User: How does a nanobody grip a surface where charged side chains, which prefer water, lie among greasy ones, which prefer burial? My target is an HTH cro/C1-type domain-containing protein from Sphingobacteriaceae.

Target sequence: MAVHQGDIIERVIRRQGHSLTDLAKLTGVNRRSIYNWFLQPKLKPENIIKIGQAIHHDFSVEFPAQFVPEDFIVPEKPAMVKEETFDAWKEKYIDLLERYNLLLRIANGEVQVPAMHLKSENSASDLIAGS

Starting nanobody, numbered sequentially along the chain: QVQLQESGGGLVQPGGSLRLSCAASGSIFSLLVFGWYRQVPGKERELVATITSRGRTHFADSARGRFTISRGNAKNTVYLQMNNLKPEDTAVYYCWSRLPGNPENPTWGQGTQVTVSS

Predicted complex (target, then binder):
Amino acid sequence: MAVHQGDIIERVIRRQGHSLTDLAKLTGVNRRSIYNWFLQPKLKPENIIKIGQAIHHDFSVEFPAQFVPEDFIVPEKPAMVKEETFDAWKEKYIDLLERYNLLLRIANGEVQVPAMHLKSENSASDLIAGS
Amino acid sequence: QVQLQESGGGLVQPGGSLRLSCAASGSIFSLLVFGWYRQVPGKERELVATITSRGRTHFADSARGRFTISRGNAKNTVYLQMNNLKPEDTAVYYCWSRLPGNPENPTWGQGTQVTVSS
């Protein structure tokens, strides 16, 4: 049984009322690439997932041997997904405090920000010593 | 990382039954999609069955009606119950798993031999 994935996917997108321009915007790829996908009998699985997530459609209905419904749930990325250790979190916290302290010193007139050099190449020791 | 270990293969007579197990290590068992592929020498691997984290199943036509797939939450194990086995079911059976949304990066087990002959 030959299945033309591009035709099926295009039919679903059209049925939902999405234009190629809307789909391009939602997926982040150009419109010509999307049109070429519809001509292909077999698409890369990643692209099918991208389309389904963008239009909120579960393509495991159309392609049950290849996908599961969970493939098309838009992933959430909570802070704990980063899997940072306590030490890594502590280092980020310390870095934030150091930046906040620098901003306070600038606001209080303790440190002058050079107009031409924001990378602190020649001013790093001056910032430390002059404060 | 997830590691998969299959067991339960062996020799069985036509019409018999076997239950394959796929034990998964790691803390993310409840998030994974699991499935079974089989491979006959000289042929490509073919899908047998899948089961999602929510328990939705899919079966290849050759397996539908004879095989069932299930998850044992307490033991981090996926089972393939194979009934009414035929000589055509003789193959190496591989467990696999993947995260949803990541179909190109499955983890495979080592395989377990199932032989159906008199």

Reply: It needs to cover the greasy groups while giving any buried polar group a partner. Every structure and effect here comes from computational prediction, not measurement.

User: Explain what Thr52His with Pro100Asn does to binding.

Reply: The pair impairs predicted binding. Neither the starting nanobody nor this candidate settles into a reliable pose, so contacts cannot say why.

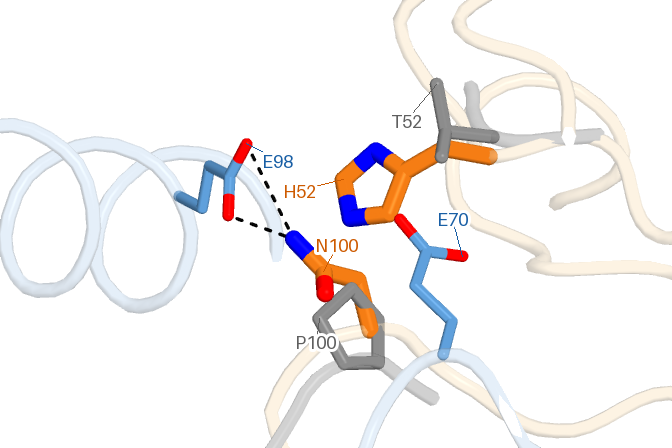
Thr52His and Pro100Asn near target Glu70 and Glu98, with old side chains gray, new ones orange and target residues blue. Here and below, any dashes link polar atoms that lie close in one sampled model; the text follows the consensus of the predictions, so the two can differ.

User: Is binding preserved, improved or reduced following His58Leu?

Reply: Reduced, in the prediction. This CDR2 edit trades a polar ring for a greasy side chain, and the docking remains uncertain.

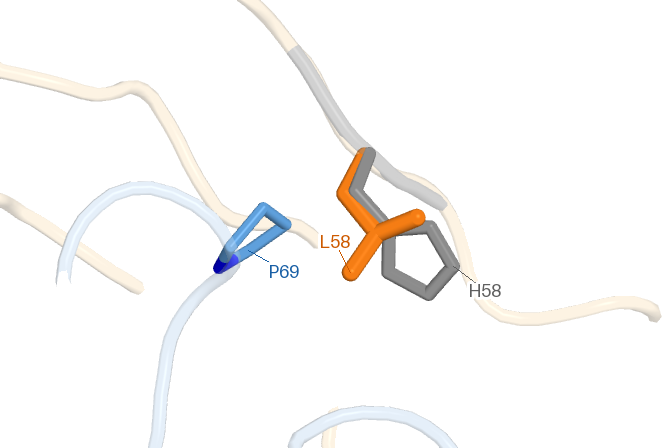
His58Leu with target Pro69.

User: Would swapping the parent sequence for Ser53His improve our hit?

Reply: No, it is a predicted setback. Histidine adds bulk to CDR2, but there is no trustworthy pose to interpret.

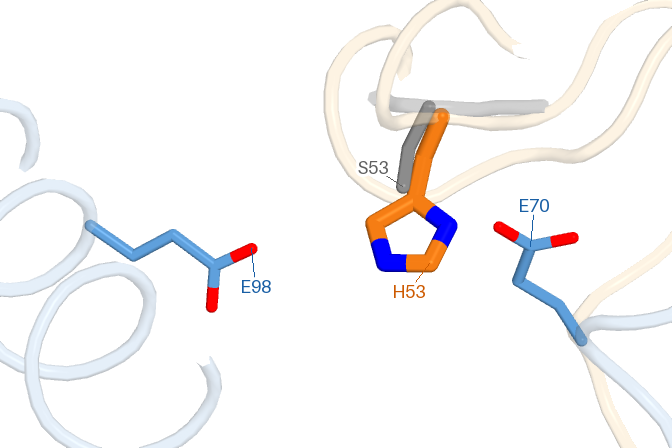
Ser53His with target Glu70 and Glu98.

User: What do Val33Ile and His58Arg do together?

Reply: They weaken modelled binding. CDR1 grows slightly and CDR2 gains positive charge, yet the complex stays unresolved and neither edit can be singled out.

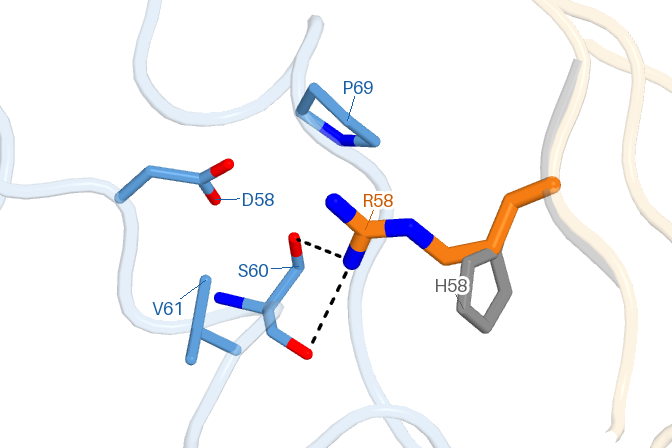
His58Arg with target Asp58, Ser60, Val61 and Pro69.

User: How does binding fare after His58Ile with Gly101Val?

Reply: It is predicted to fall. Both introduce branched, nonpolar side chains, again without a dependable pose.

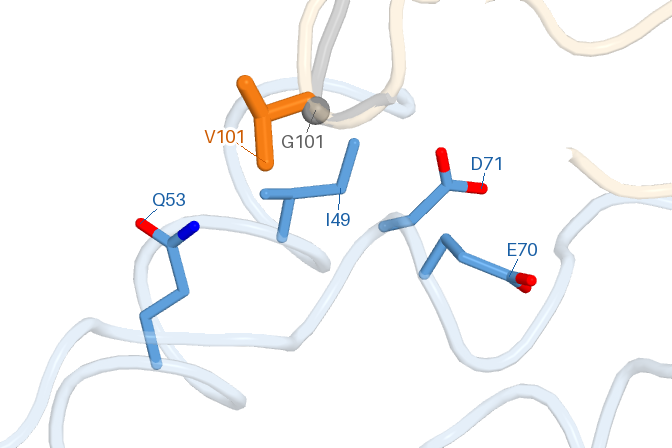
Gly101Val with target Ile49, Gln53, Glu70 and Asp71.

User: Would Gly101Thr be an improvement?

Reply: No, a computed setback. Like valine, threonine branches near the backbone and might restrict CDR3, though no reliable structure supports that guess. The starting nanobody remains the parent sequence.

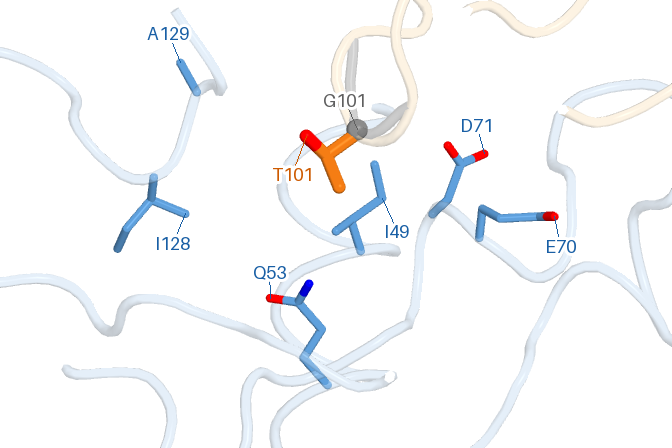
Gly101Thr with target Ile49, Gln53, Glu70 and Asp71.

User: Explain the effect of Arg56Thr with Pro103Val.

Reply: They enhance predicted binding, and a credible pose emerges. Val103 in CDR3 rests against target Pro45, Ile49 and Phe67, a nonpolar patch that suits it. Thr56 in CDR2 makes no consistent contact, but the credit cannot be divided. Both enter the parent sequence.

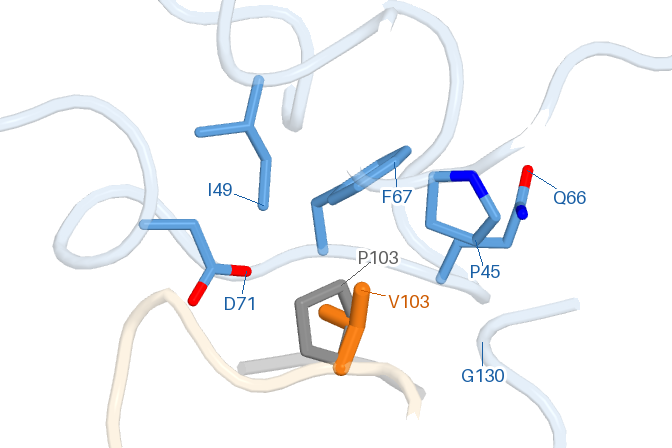
Pro103Val with target Pro45, Ile49 and Phe67.

User: Is binding preserved, improved or reduced by Gly101Lys?

Reply: Improved, as modelled, so it is kept. Lysine retains glycine's backbone hydrogen bond to target Asp71, lies against that residue and bonds to the backbone of target Ile73. The pose shifts, bringing binder Thr50 onto target Val68 and the Ser53 backbone to target Glu70. Length and positive charge plausibly suit this acidic stretch, although valine and threonine are judged in an earlier parent sequence.

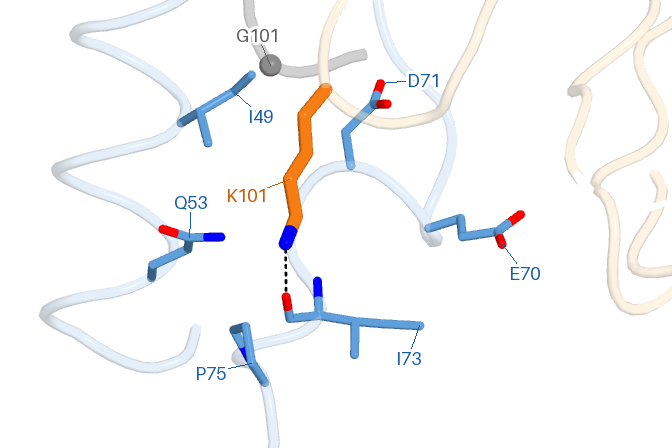
Gly101Lys with target Glu70, Asp71 and Ile73.

User: Would Thr52Gly improve our hit?

Reply: Yes, a predicted improvement, and it carries forward. Threonine presses on target Val68 and Glu70, whereas glycine only grazes them. The binder repositions: Arg54's backbone bonds to target Glu70, Thr56 meets Pro69 and His58 meets Ala65, while binder Tyr37 and Thr50 lose contacts. Removing bulk may let CDR2 settle more favorably.

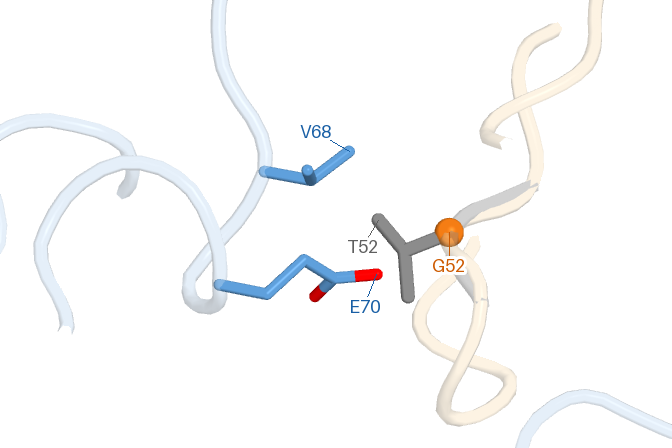
Thr52Gly with target Val68 and Glu70.

User: What does Arg98Lys do?

Reply: It severely impairs predicted binding, and the pose becomes unreliable. In the parent sequence, this CDR3 arginine forms a salt bridge with target Asp71 and a hydrogen bond to the Gln66 backbone. Lysine keeps the charge, but probably cannot serve both partners as arginine's broad guanidinium group does.

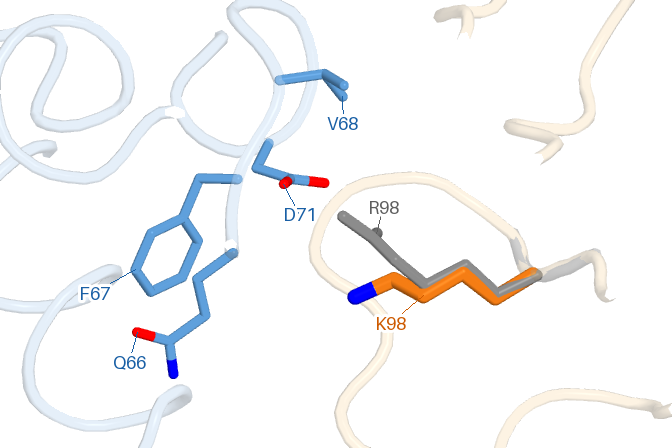
Arg98Lys with target Gln66, Phe67, Val68 and Asp71.

User: Where does Arg54Met leave binding?

Reply: Essentially preserved, by prediction, so it is not adopted. The backbone bond to target Glu70 survives, as it needs no particular side chain. Methionine adds packing on target Glu70 and Ile73, and a shift separates binder Glu104 from the like-charged target Glu46. The contacts do not explain why this brings no gain.

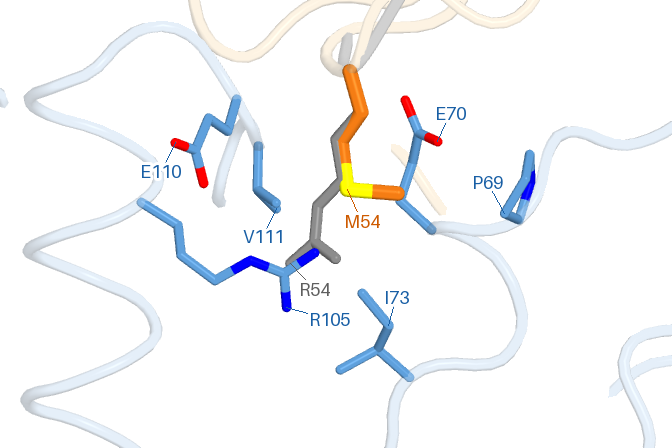
Arg54Met with target Pro69, Glu70 and Ile73.

User: Would Ser53Asp with His58Asp be a better choice?

Reply: No, a large predicted setback, with no convincing pose. In the parent sequence, Ser53 bonds to target Glu70 through backbone and side chain, and His58 rests on target Pro64 and Ala65. Aspartate could repel Glu70 at the first position and pack poorly at the second; either could be responsible.

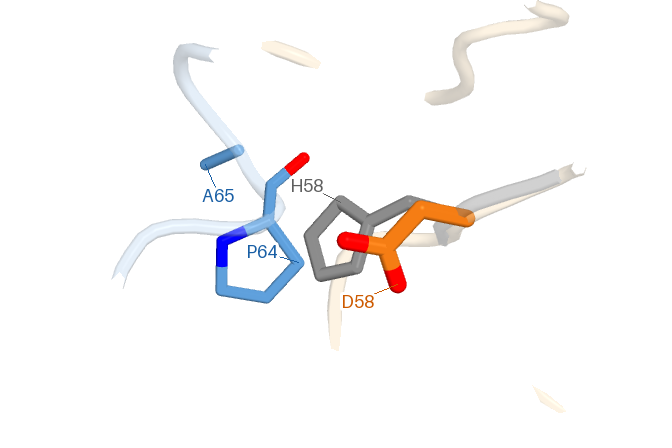
His58Asp with target Pro64 and Ala65.

User: Explain what Ile28Arg does.

Reply: It leaves computed binding about unchanged. The pose moves, but neither side chain at this CDR1 position holds a steady target contact. The parent sequence stands.

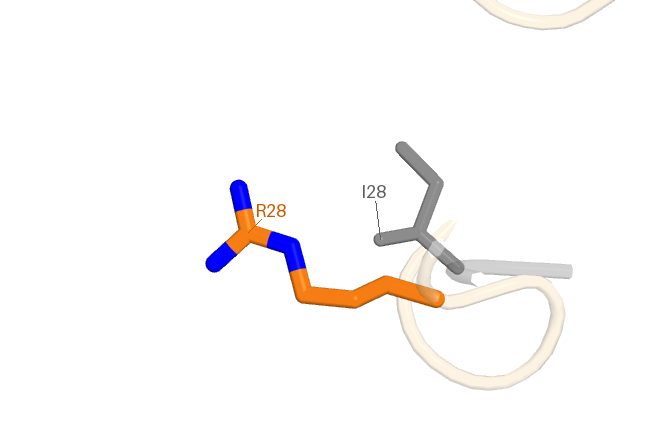
Ile28Arg, with no target residue near enough to draw.

User: Is binding preserved, improved or reduced following Ser27Phe with His58Arg?

Reply: Sharply reduced, in the model. Unlike serine, Phe27 reaches target Leu97, and binder Leu31 gains Tyr93, Ile94 and Leu97. Arg58 gives up histidine's packing on target Pro64 and Ala65 for a salt bridge to target Asp58 and a hydrogen bond to Ser60. New contacts evidently guarantee nothing. Every candidate replacing His58 fares worse, which casts suspicion on that edit without clearing Phe27.

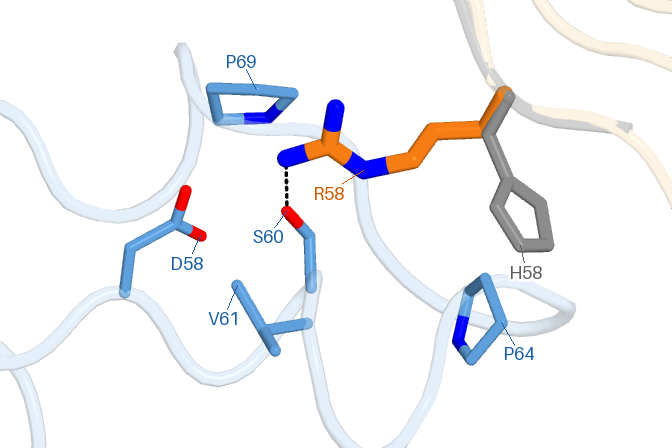
His58Arg with target Asp58, Ser60 and Pro64.

User: Would Ile28Arg with Asn102Leu improve our hit?

Reply: Yes, a large predicted improvement, and both join the parent sequence. Neither old residue has a steady contact. Now Leu102 in CDR3 packs against target Trp89 and Tyr93, while Arg28 forms salt bridges with Glu91 and Glu98 and leans on Ile94. Binder Leu31 and Leu99 also engage this helix, though Lys101 loses its bond to target Ile73.

Since Ile28Arg alone changes little, adding leucine makes the difference, perhaps by anchoring on the aromatic rings and bringing arginine within reach. Whether leucine would suffice alone is unknown.

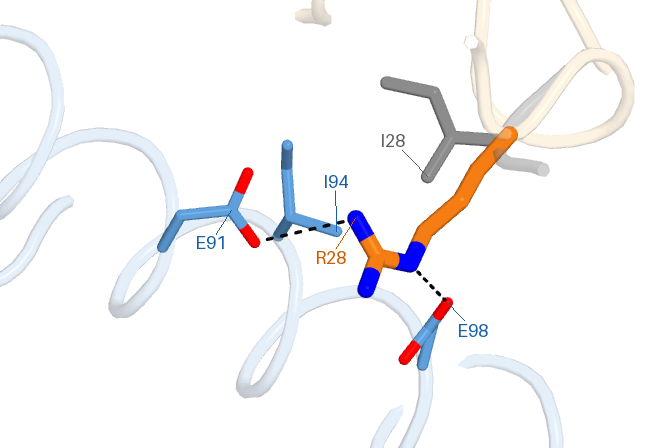
Ile28Arg with target Glu91, Ile94 and Glu98.

User: What is the effect of Val33Leu?

Reply: Predicted binding barely moves, so valine stays. Leucine keeps the CDR1 contact with target Val68 and adds Glu70. Binder Pro100 gains target Val74 while His58 loses Ala65, so the changes may cancel.

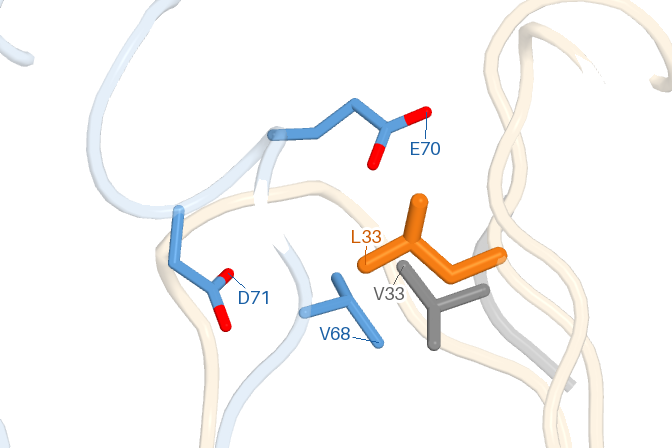
Val33Leu with target Val68, Glu70 and Asp71.

User: How does binding respond to Ser27Asn?

Reply: It is expected to be preserved. Neither small polar residue engages the target consistently, and the parent sequence keeps serine.

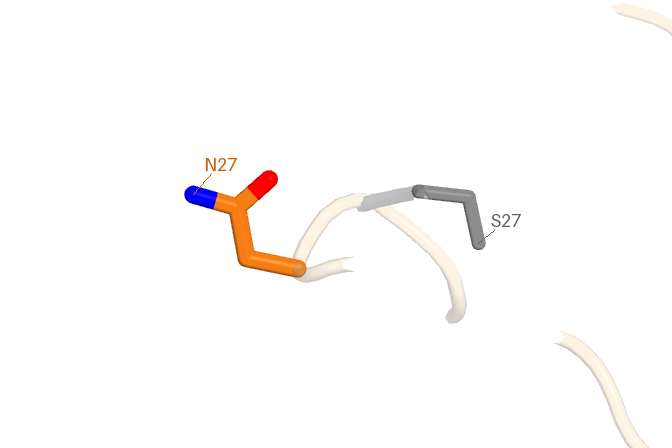
Ser27Asn, with no target residue near enough to draw.

User: Would Arg28Lys with Ser53Lys be an improvement?

Reply: No, a major predicted setback. Lys28 keeps none of arginine's contacts with target Glu91, Ile94 and Glu98. Lys53 retains the backbone bond and packing at target Glu70 but loses serine's side-chain bond. As the pose shifts, binder Leu31 also leaves the helix. Positive charge alone seems insufficient, though the two edits cannot be separated.

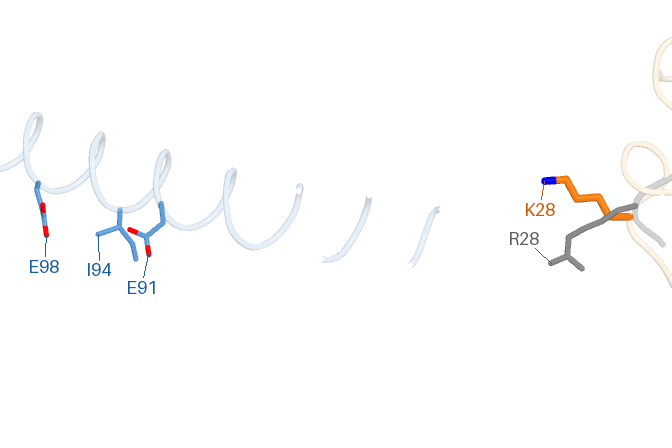
Arg28Lys with target Glu91, Ile94 and Glu98.

User: Which design is best overall?

Reply: The one carrying Ile28Arg, Thr52Gly, Arg56Thr, Gly101Lys, Asn102Leu and Pro103Val. It is predicted to bind far better than the start, with a confidently modelled interface.

Final sequence: QVQLQESGGGLVQPGGSLRLSCAASGSRFSLLVFGWYRQVPGKERELVATIGSRGTTHFADSARGRFTISRGNAKNTVYLQMNNLKPEDTAVYYCWSRLPKLVENPTWGQGTQVTVSS

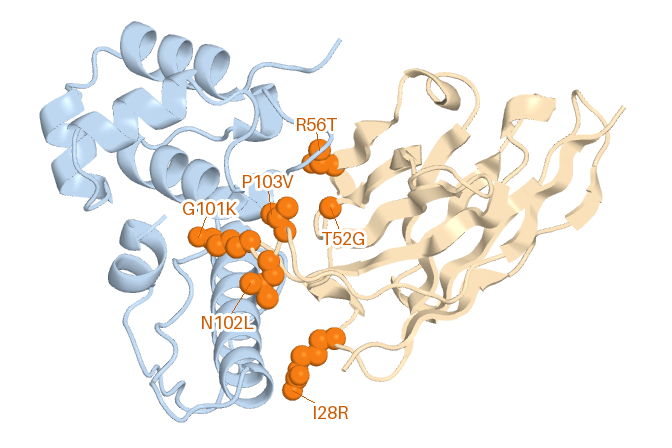
The final complex, with the target pale blue, the binder pale orange and side chains that differ from the start as orange spheres.

User: What does this target want from a binder?

Reply: The predictions favor nonpolar side chains on two patches: binder Val103 on target Pro45 and Phe67, and Leu102, Leu99 and Leu31 along the helix bearing Trp89, Tyr93 and Leu97.

They also favor precisely placed basic residues. Binder Arg98 pairs with target Asp71, Arg28 pairs with Glu91 and Glu98 when Leu102 is present, and Lys101 reaches Gln53 and the backbone of Val74 and Pro75. In CDR2, they favor glycine at 52, serine at 53 for target Glu70, and histidine at 58 against Pro64 and Ala65. Binder positions 27, 33 and 54 tolerate some change.

They argue against lysine in place of Arg98 and against replacing Ser53 or His58. With less certainty, since the evidence comes from paired edits, they discourage lysine at 28 and added negative charge in CDR2.